Q: The target is a bacterial acylphosphatase, with this sequence: MAGPADARGHPGDGGHDVGDGGTRAVRLEVRGHVQGVGFRWFVREKARRWGCQGWVRNHPDGTVLIVVRGESHQVGGLLEDVRRGPPGARVDAIHEHPAHDDDFPHPFEIRKDR

The starting minibinder is: QKSYEIIDFILDYAEENPELEPFADVFAERVYYKDVPDIKELEEPPKNASSKDRKRYKKVYKEIKKLVEQ

A: All structures and binding effects here are computed, not measured, and may be mistaken.

Q: Classify the predicted effect on binding of mutating the binder's tyrosine 4 to glutamine and glutamate 63 to aspartate.

A: Decreased. In helix 1, Tyr4 lies against the target's Gly38, Phe42, Pro86 and Pro87, whereas glutamine rests only on Val37. Lost nonpolar packing is the likely cause, since position 63, in helix 4, makes no lasting contact. The starting design remains the parent sequence.

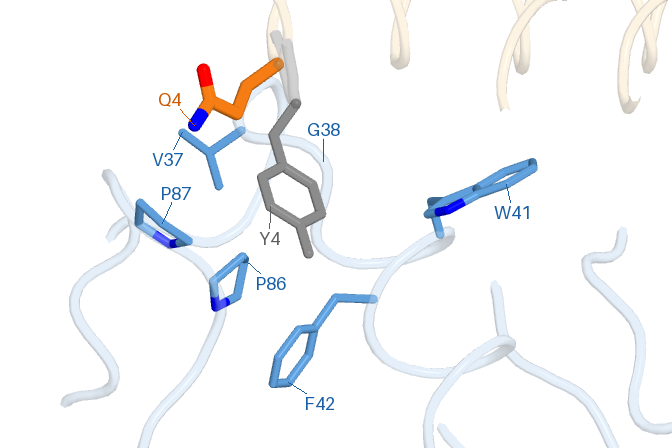
Tyrosine 4 to glutamine near the target's Phe42, Pro86 and Pro87, with the old side chain gray, the new one orange and target residues blue. Dashes in these pictures mark polar contacts in a single prediction; some don't hold up in repeat predictions, and the text doesn't count them.

Q: How do glutamate 15 to leucine and aspartate 35 to glycine affect the computed favourability of binding?

A: It drops sharply, so neither is kept. Leu15, in helix 1, gives up a hydrogen bond to the backbone of the target's Asp113 and gains packing on Ile110. Position 35 is in a loop off the interface, where glycine might loosen the fold. Either mutation could be responsible.

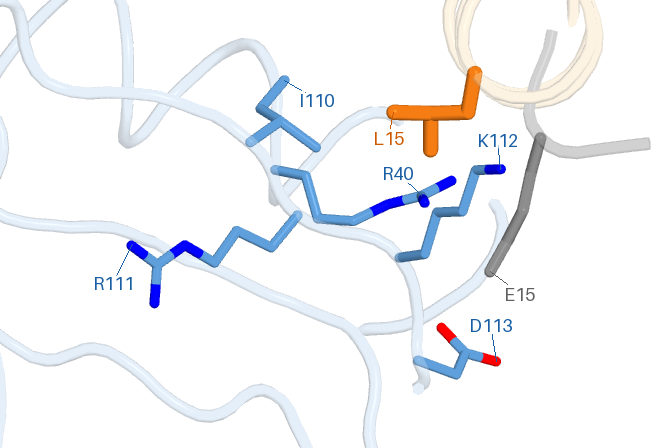
Glutamate 15 to leucine beside the target's Ile110, Lys112 and Asp113.

Q: How is a candidate with leucine 11 to valine, glutamate 15 to leucine and glutamate 29 to lysine predicted to bind?

A: More tightly, and it becomes the parent sequence. Val11, in helix 1, keeps the target's Arg40, Trp41 and Ile110 as partners, and Lys29, in helix 2, still touches Trp41. Leu15 lies along Ile110, Arg111 and Lys112, removing a negative charge near Asp113. Credit cannot be divided, but Leu15 evidently can be accommodated.

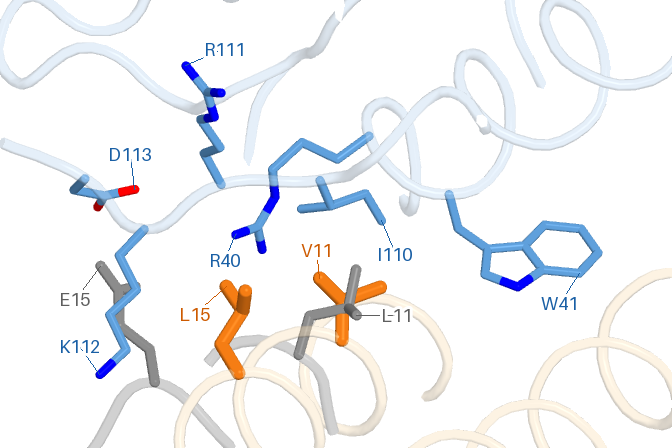
Glutamate 15 to leucine and leucine 11 to valine by the target's Arg40, Trp41 and Ile110.

Q: How does valine 11 to isoleucine alter modelled recognition of the target?

A: It worsens greatly, and valine stays. Isoleucine meets the same target residues, but the binder's Ile7, Asp25 and Tyr32 each lose a contact. An extra carbon on a side chain branched close to the backbone may displace its neighbours.

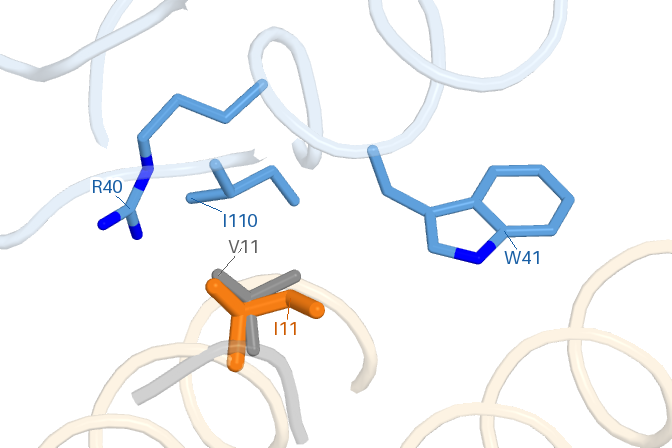
Valine 11 to isoleucine against the target's Arg40, Trp41 and Ile110.

Q: Is tyrosine 4 to methionine expected to help or hurt?

A: It helps, and is carried forward. In the parent sequence, Tyr4 reaches the target's Val37 and Pro87. Methionine adds Gly38 and Pro86, with a backbone hydrogen bond to Gly38. Its flexible, nonpolar chain probably fits these loops better than a rigid ring.

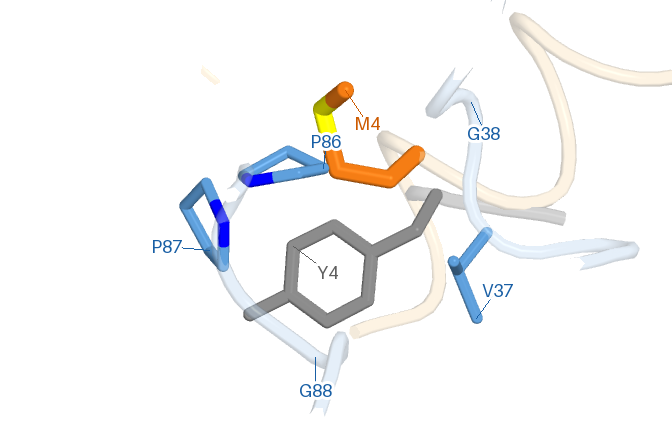
Tyrosine 4 to methionine among the target's Val37, Gly38, Pro86 and Pro87.

Q: Classify the predicted effect of glutamine 1 to alanine, isoleucine 7 to threonine and glutamate 16 to methionine.

A: Greatly decreased, so all are dropped. At the binder's tip, Ala1 only grazes the target's Pro87, where glutamine packs. In helix 1, Thr7 offers Trp41 less nonpolar surface, and Met16 loses a faint contact with Lys112. Each could contribute.

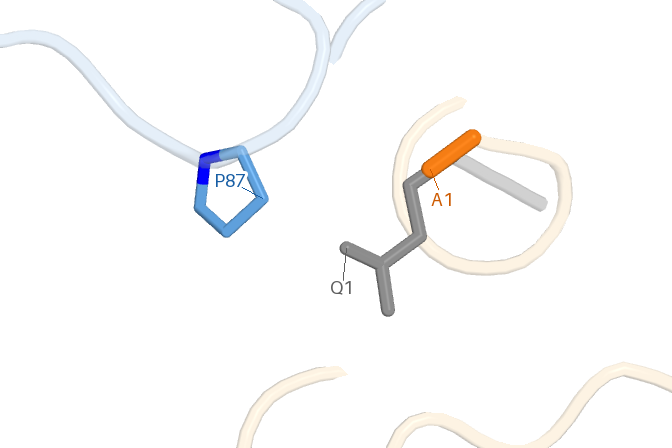
Glutamine 1 to alanine beside the target's Pro87.

Q: What does tyrosine 33 to arginine do to the computed favourability of binding?

A: It is about the same, and tyrosine stays. This helix 2 residue only brushes the target's Glu45, and arginine forms no lasting contact despite its opposite charge, so there seems little to lose.

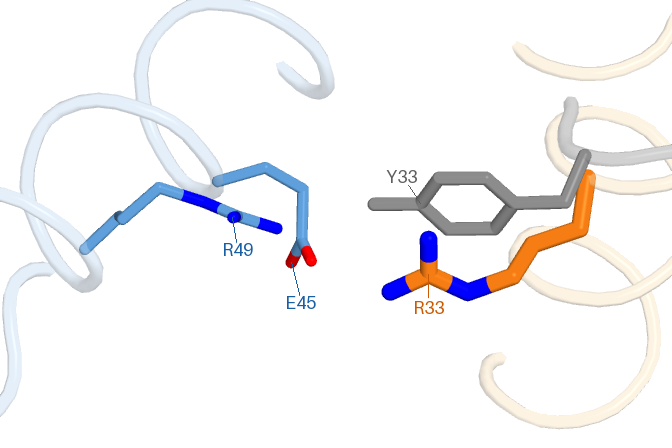
Tyrosine 33 to arginine near the target's Glu45 and Arg49.

Q: How does the methionine 4 to arginine candidate compare with the parent sequence in predicted binding?

A: It binds more weakly and is set aside. Arginine hydrogen bonds to the backbone of the target's Pro87 but loses Gly38 and Pro86. A charged group seems a poor trade for nonpolar packing here.

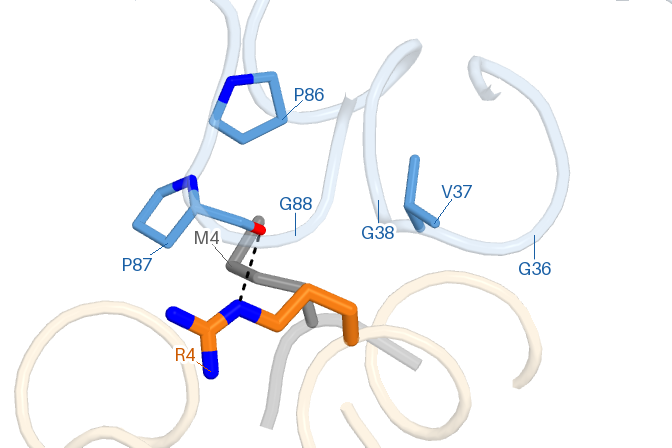
Methionine 4 to arginine by the target's Gly38, Pro86 and Pro87.

Q: How do glutamate 5 to serine, valine 11 to isoleucine and glutamate 16 to isoleucine alter modelled recognition?

A: It worsens greatly, and none is kept. Along helix 1, Ser5 gains a backbone hydrogen bond to the target's Gly36, but Ile11 loses Arg40 and Ile16 loses Lys112. Ile11 is a suspect, given its earlier result alone.

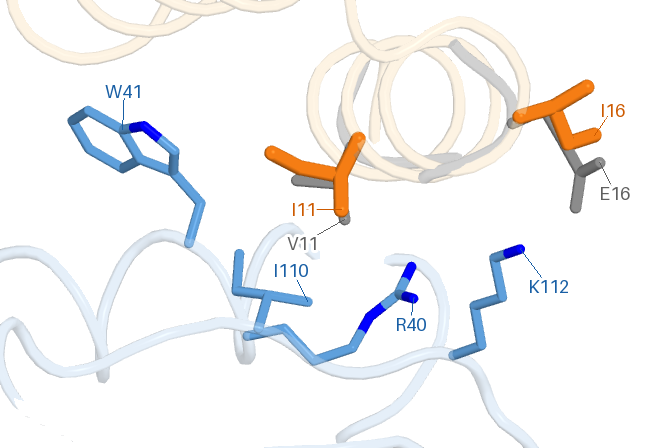
Valine 11 and glutamate 16, each to isoleucine, near the target's Arg40, Trp41, Ile110 and Lys112.

Q: Does aspartate 25 to tryptophan help or hurt in the predictions?

A: Neither, so aspartate stays. In helix 2, Asp25 hydrogen bonds to the target's Trp41 and pairs with Arg44, but sits near the like-charged Glu45. Tryptophan trades all this for packing on Trp41 and Ile110, and the gains and losses apparently cancel.

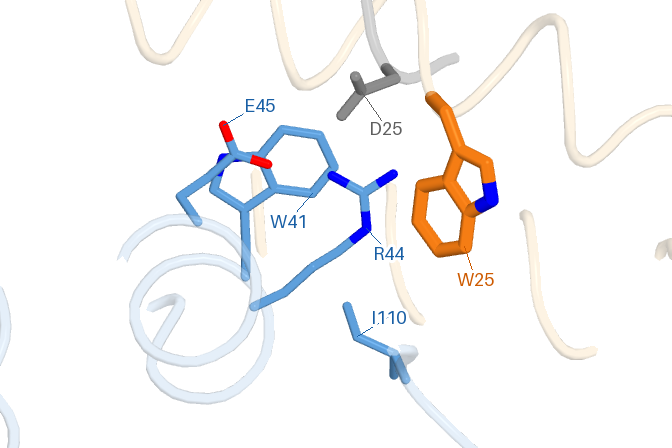
Aspartate 25 to tryptophan by the target's Trp41, Arg44, Glu45 and Ile110.

Q: Classify the expected effect of leucine 15 to phenylalanine on binding.

A: Decreased, and leucine stays. Both lie on the target's Ile110, Arg111 and Lys112, so the contacts do not explain it. The flat ring may simply fit less well.

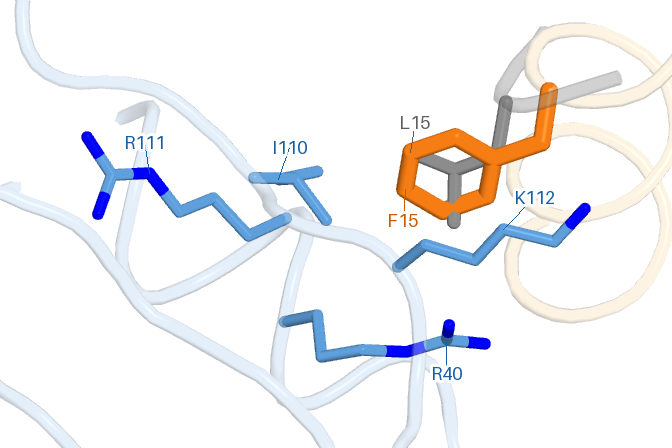
Leucine 15 to phenylalanine along the target's Ile110, Arg111 and Lys112.

Q: How do aspartate 25 to threonine and glutamate 44 to asparagine affect the computed favourability of binding?

A: It goes up, and both join the parent sequence. Thr25 packs against the target's Trp41, giving up aspartate's polar bonds and its repulsion with Glu45, which the binder's Tyr32 and Tyr33 now engage. Trp25 allows that too without a gain, so threonine's size may matter, as may Asn44, in a binder loop off the interface.

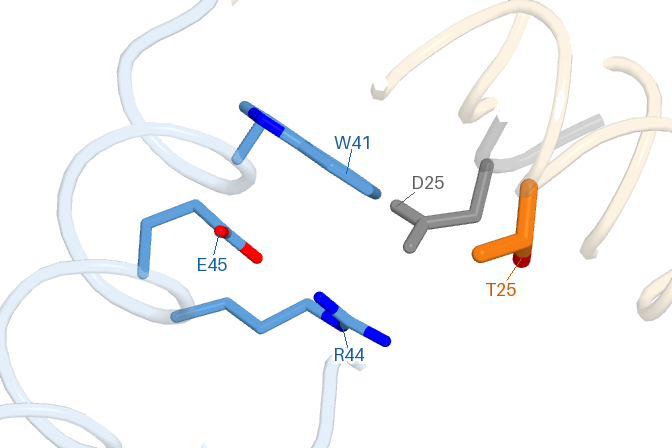
Aspartate 25 to threonine near the target's Trp41, Arg44 and Glu45.

Q: Describe the predicted binding of a candidate with methionine 4 to glutamine, tyrosine 32 to glutamate and lysine 34 to glycine.

A: It is weaker, so the parent sequence stands. Gln4 loses the target's Gly38 and Pro86. In helix 2, Glu32 hydrogen bonds to Trp41 but puts a negative charge beside Glu45, where tyrosine packs. Gly34 makes no contact but could destabilise the helix. All are plausible costs.

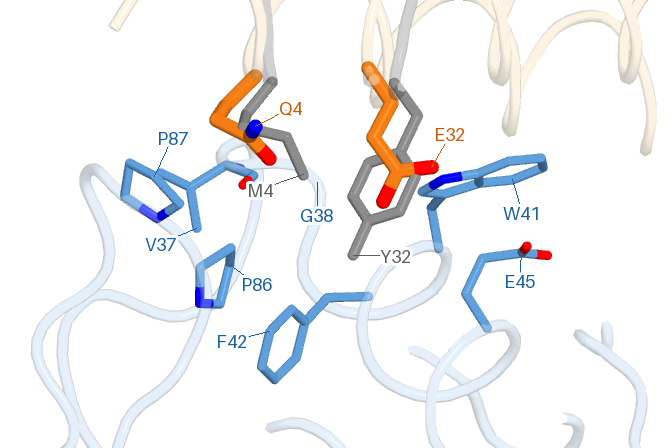
Methionine 4 to glutamine and tyrosine 32 to glutamate by the target's Gly38, Trp41, Glu45 and Pro86.

Q: How does isoleucine 7 to tyrosine alter modelled recognition?

A: It worsens greatly, and isoleucine stays. Ile7 rests on the target's Trp41, while the tyrosine candidate has no reliably predicted placement. The ring may be too bulky, but there are no trustworthy contacts to confirm that.

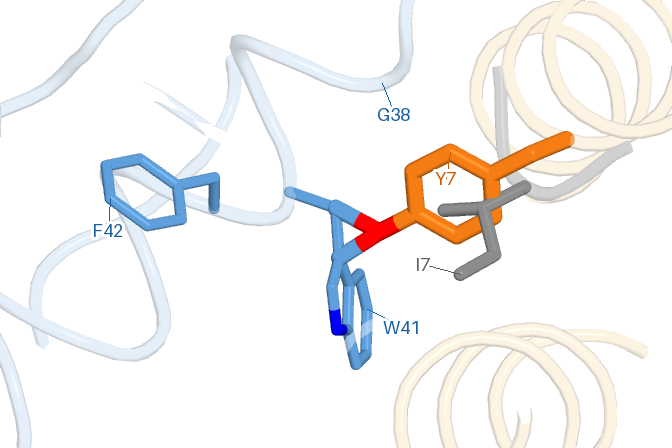
Isoleucine 7 to tyrosine near the target's Gly38, Trp41 and Phe42.

Q: Is isoleucine 39 to valine predicted to help or hurt?

A: It helps, and is carried forward. Neither side chain, in the binder's helix 3, makes lasting contact with the target, so the interface offers no explanation. An effect on the binder's own packing is possible.

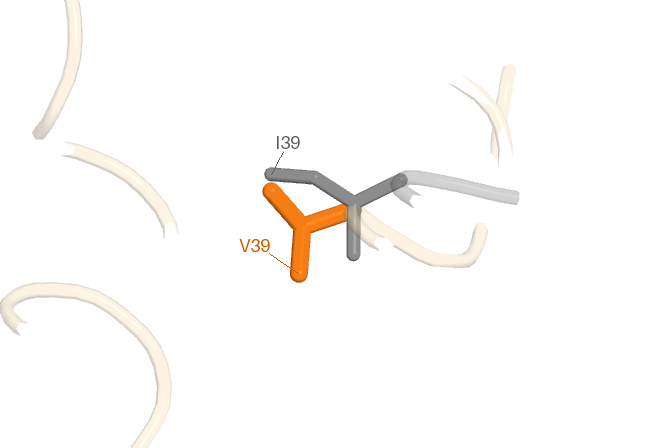
Isoleucine 39 to valine, with no target residue close enough to draw.

Q: Classify the predicted effect of glutamate 16 to tryptophan.

A: Greatly decreased, so glutamate stays. Tryptophan packs against the target's Lys112, which glutamate only skims, while the binder's Thr25 loses Trp41. A negative charge near that lysine may be worth more than added contact.

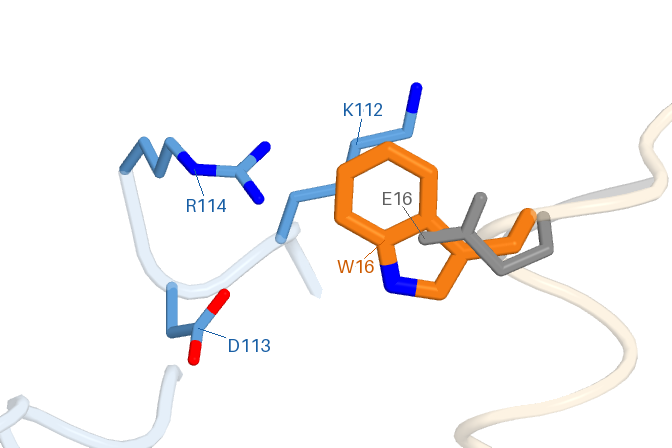
Glutamate 16 to tryptophan by the target's Lys112, Asp113 and Arg114.

Q: What happens to the computed favourability of binding with leucine 15 to alanine, glutamate 16 to phenylalanine and tyrosine 33 to isoleucine?

A: It falls steeply, and none is kept. Ala15 no longer reaches the target's Ile110 or Arg111, Phe16 has no lasting contact, and Ile33 cannot supply tyrosine's hydrogen bond to Glu45. These losses probably add up.

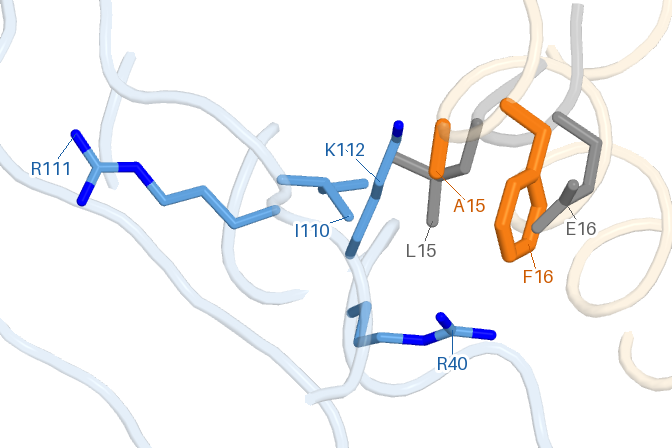
Leucine 15 to alanine and glutamate 16 to phenylalanine near the target's Ile110, Arg111 and Lys112.

Q: How is the candidate with isoleucine 7 to valine and aspartate 8 to asparagine expected to bind?

A: More weakly, so the parent sequence stands. Val7 still touches the target's Trp41. In helix 1, Asn8 replaces a salt bridge to Arg40 with a hydrogen bond and loses the bond to Gly38's backbone. The missing charge is a likely cause, though the smaller valine may contribute.

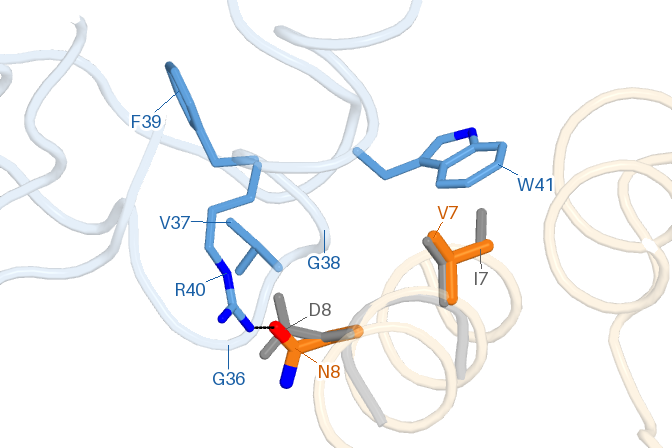
Aspartate 8 to asparagine and isoleucine 7 to valine by the target's Gly38, Arg40 and Trp41.

Q: Which design is best overall?

A: The one carrying Met4, Val11, Leu15, Thr25, Lys29, Val39 and Asn44. It is predicted to bind far better than the start, with a confidently modelled interface: QKSMEIIDFIVDYALENPELEPFATVFAKRVYYKDVPDVKELENPPKNASSKDRKRYKKVYKEIKKLVEQ

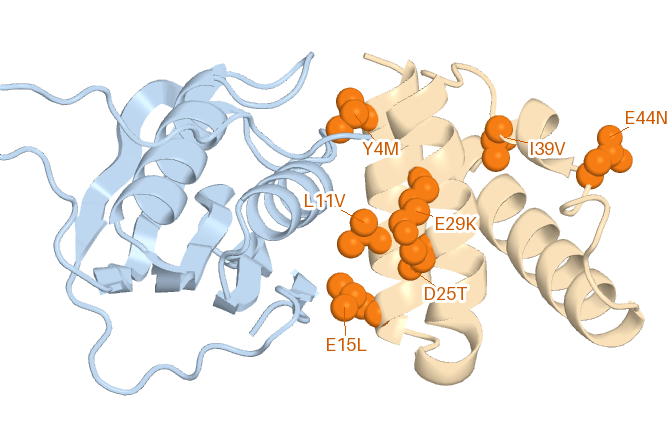
The final complex, with the target pale blue, the binder pale orange and side chains that differ from the start as orange spheres.

Q: What does this target want from a binder?

A: The predictions favour surrounding the target's Trp41 with the binder's Ile7, Val11, Thr25, Ala28, Lys29 and Tyr32. They also favour flexible, nonpolar Met4 against the target's Gly38 and Pro86, and Leu15 along its strand at Ile110. Around this packing, the binder's Asp8 and Asp12 pair with the target's Arg40, and Tyr33 hydrogen bonds to Glu45.

They disfavour glutamine or arginine at binder position 4, tyrosine at 7, isoleucine at 11 and phenylalanine at 15. Every candidate replacing Glu16 with a nonpolar residue fares much worse, although only tryptophan appears alone. Overall, the predictions favour well-fitted side chains of modest size and complementary charges over extra bulk.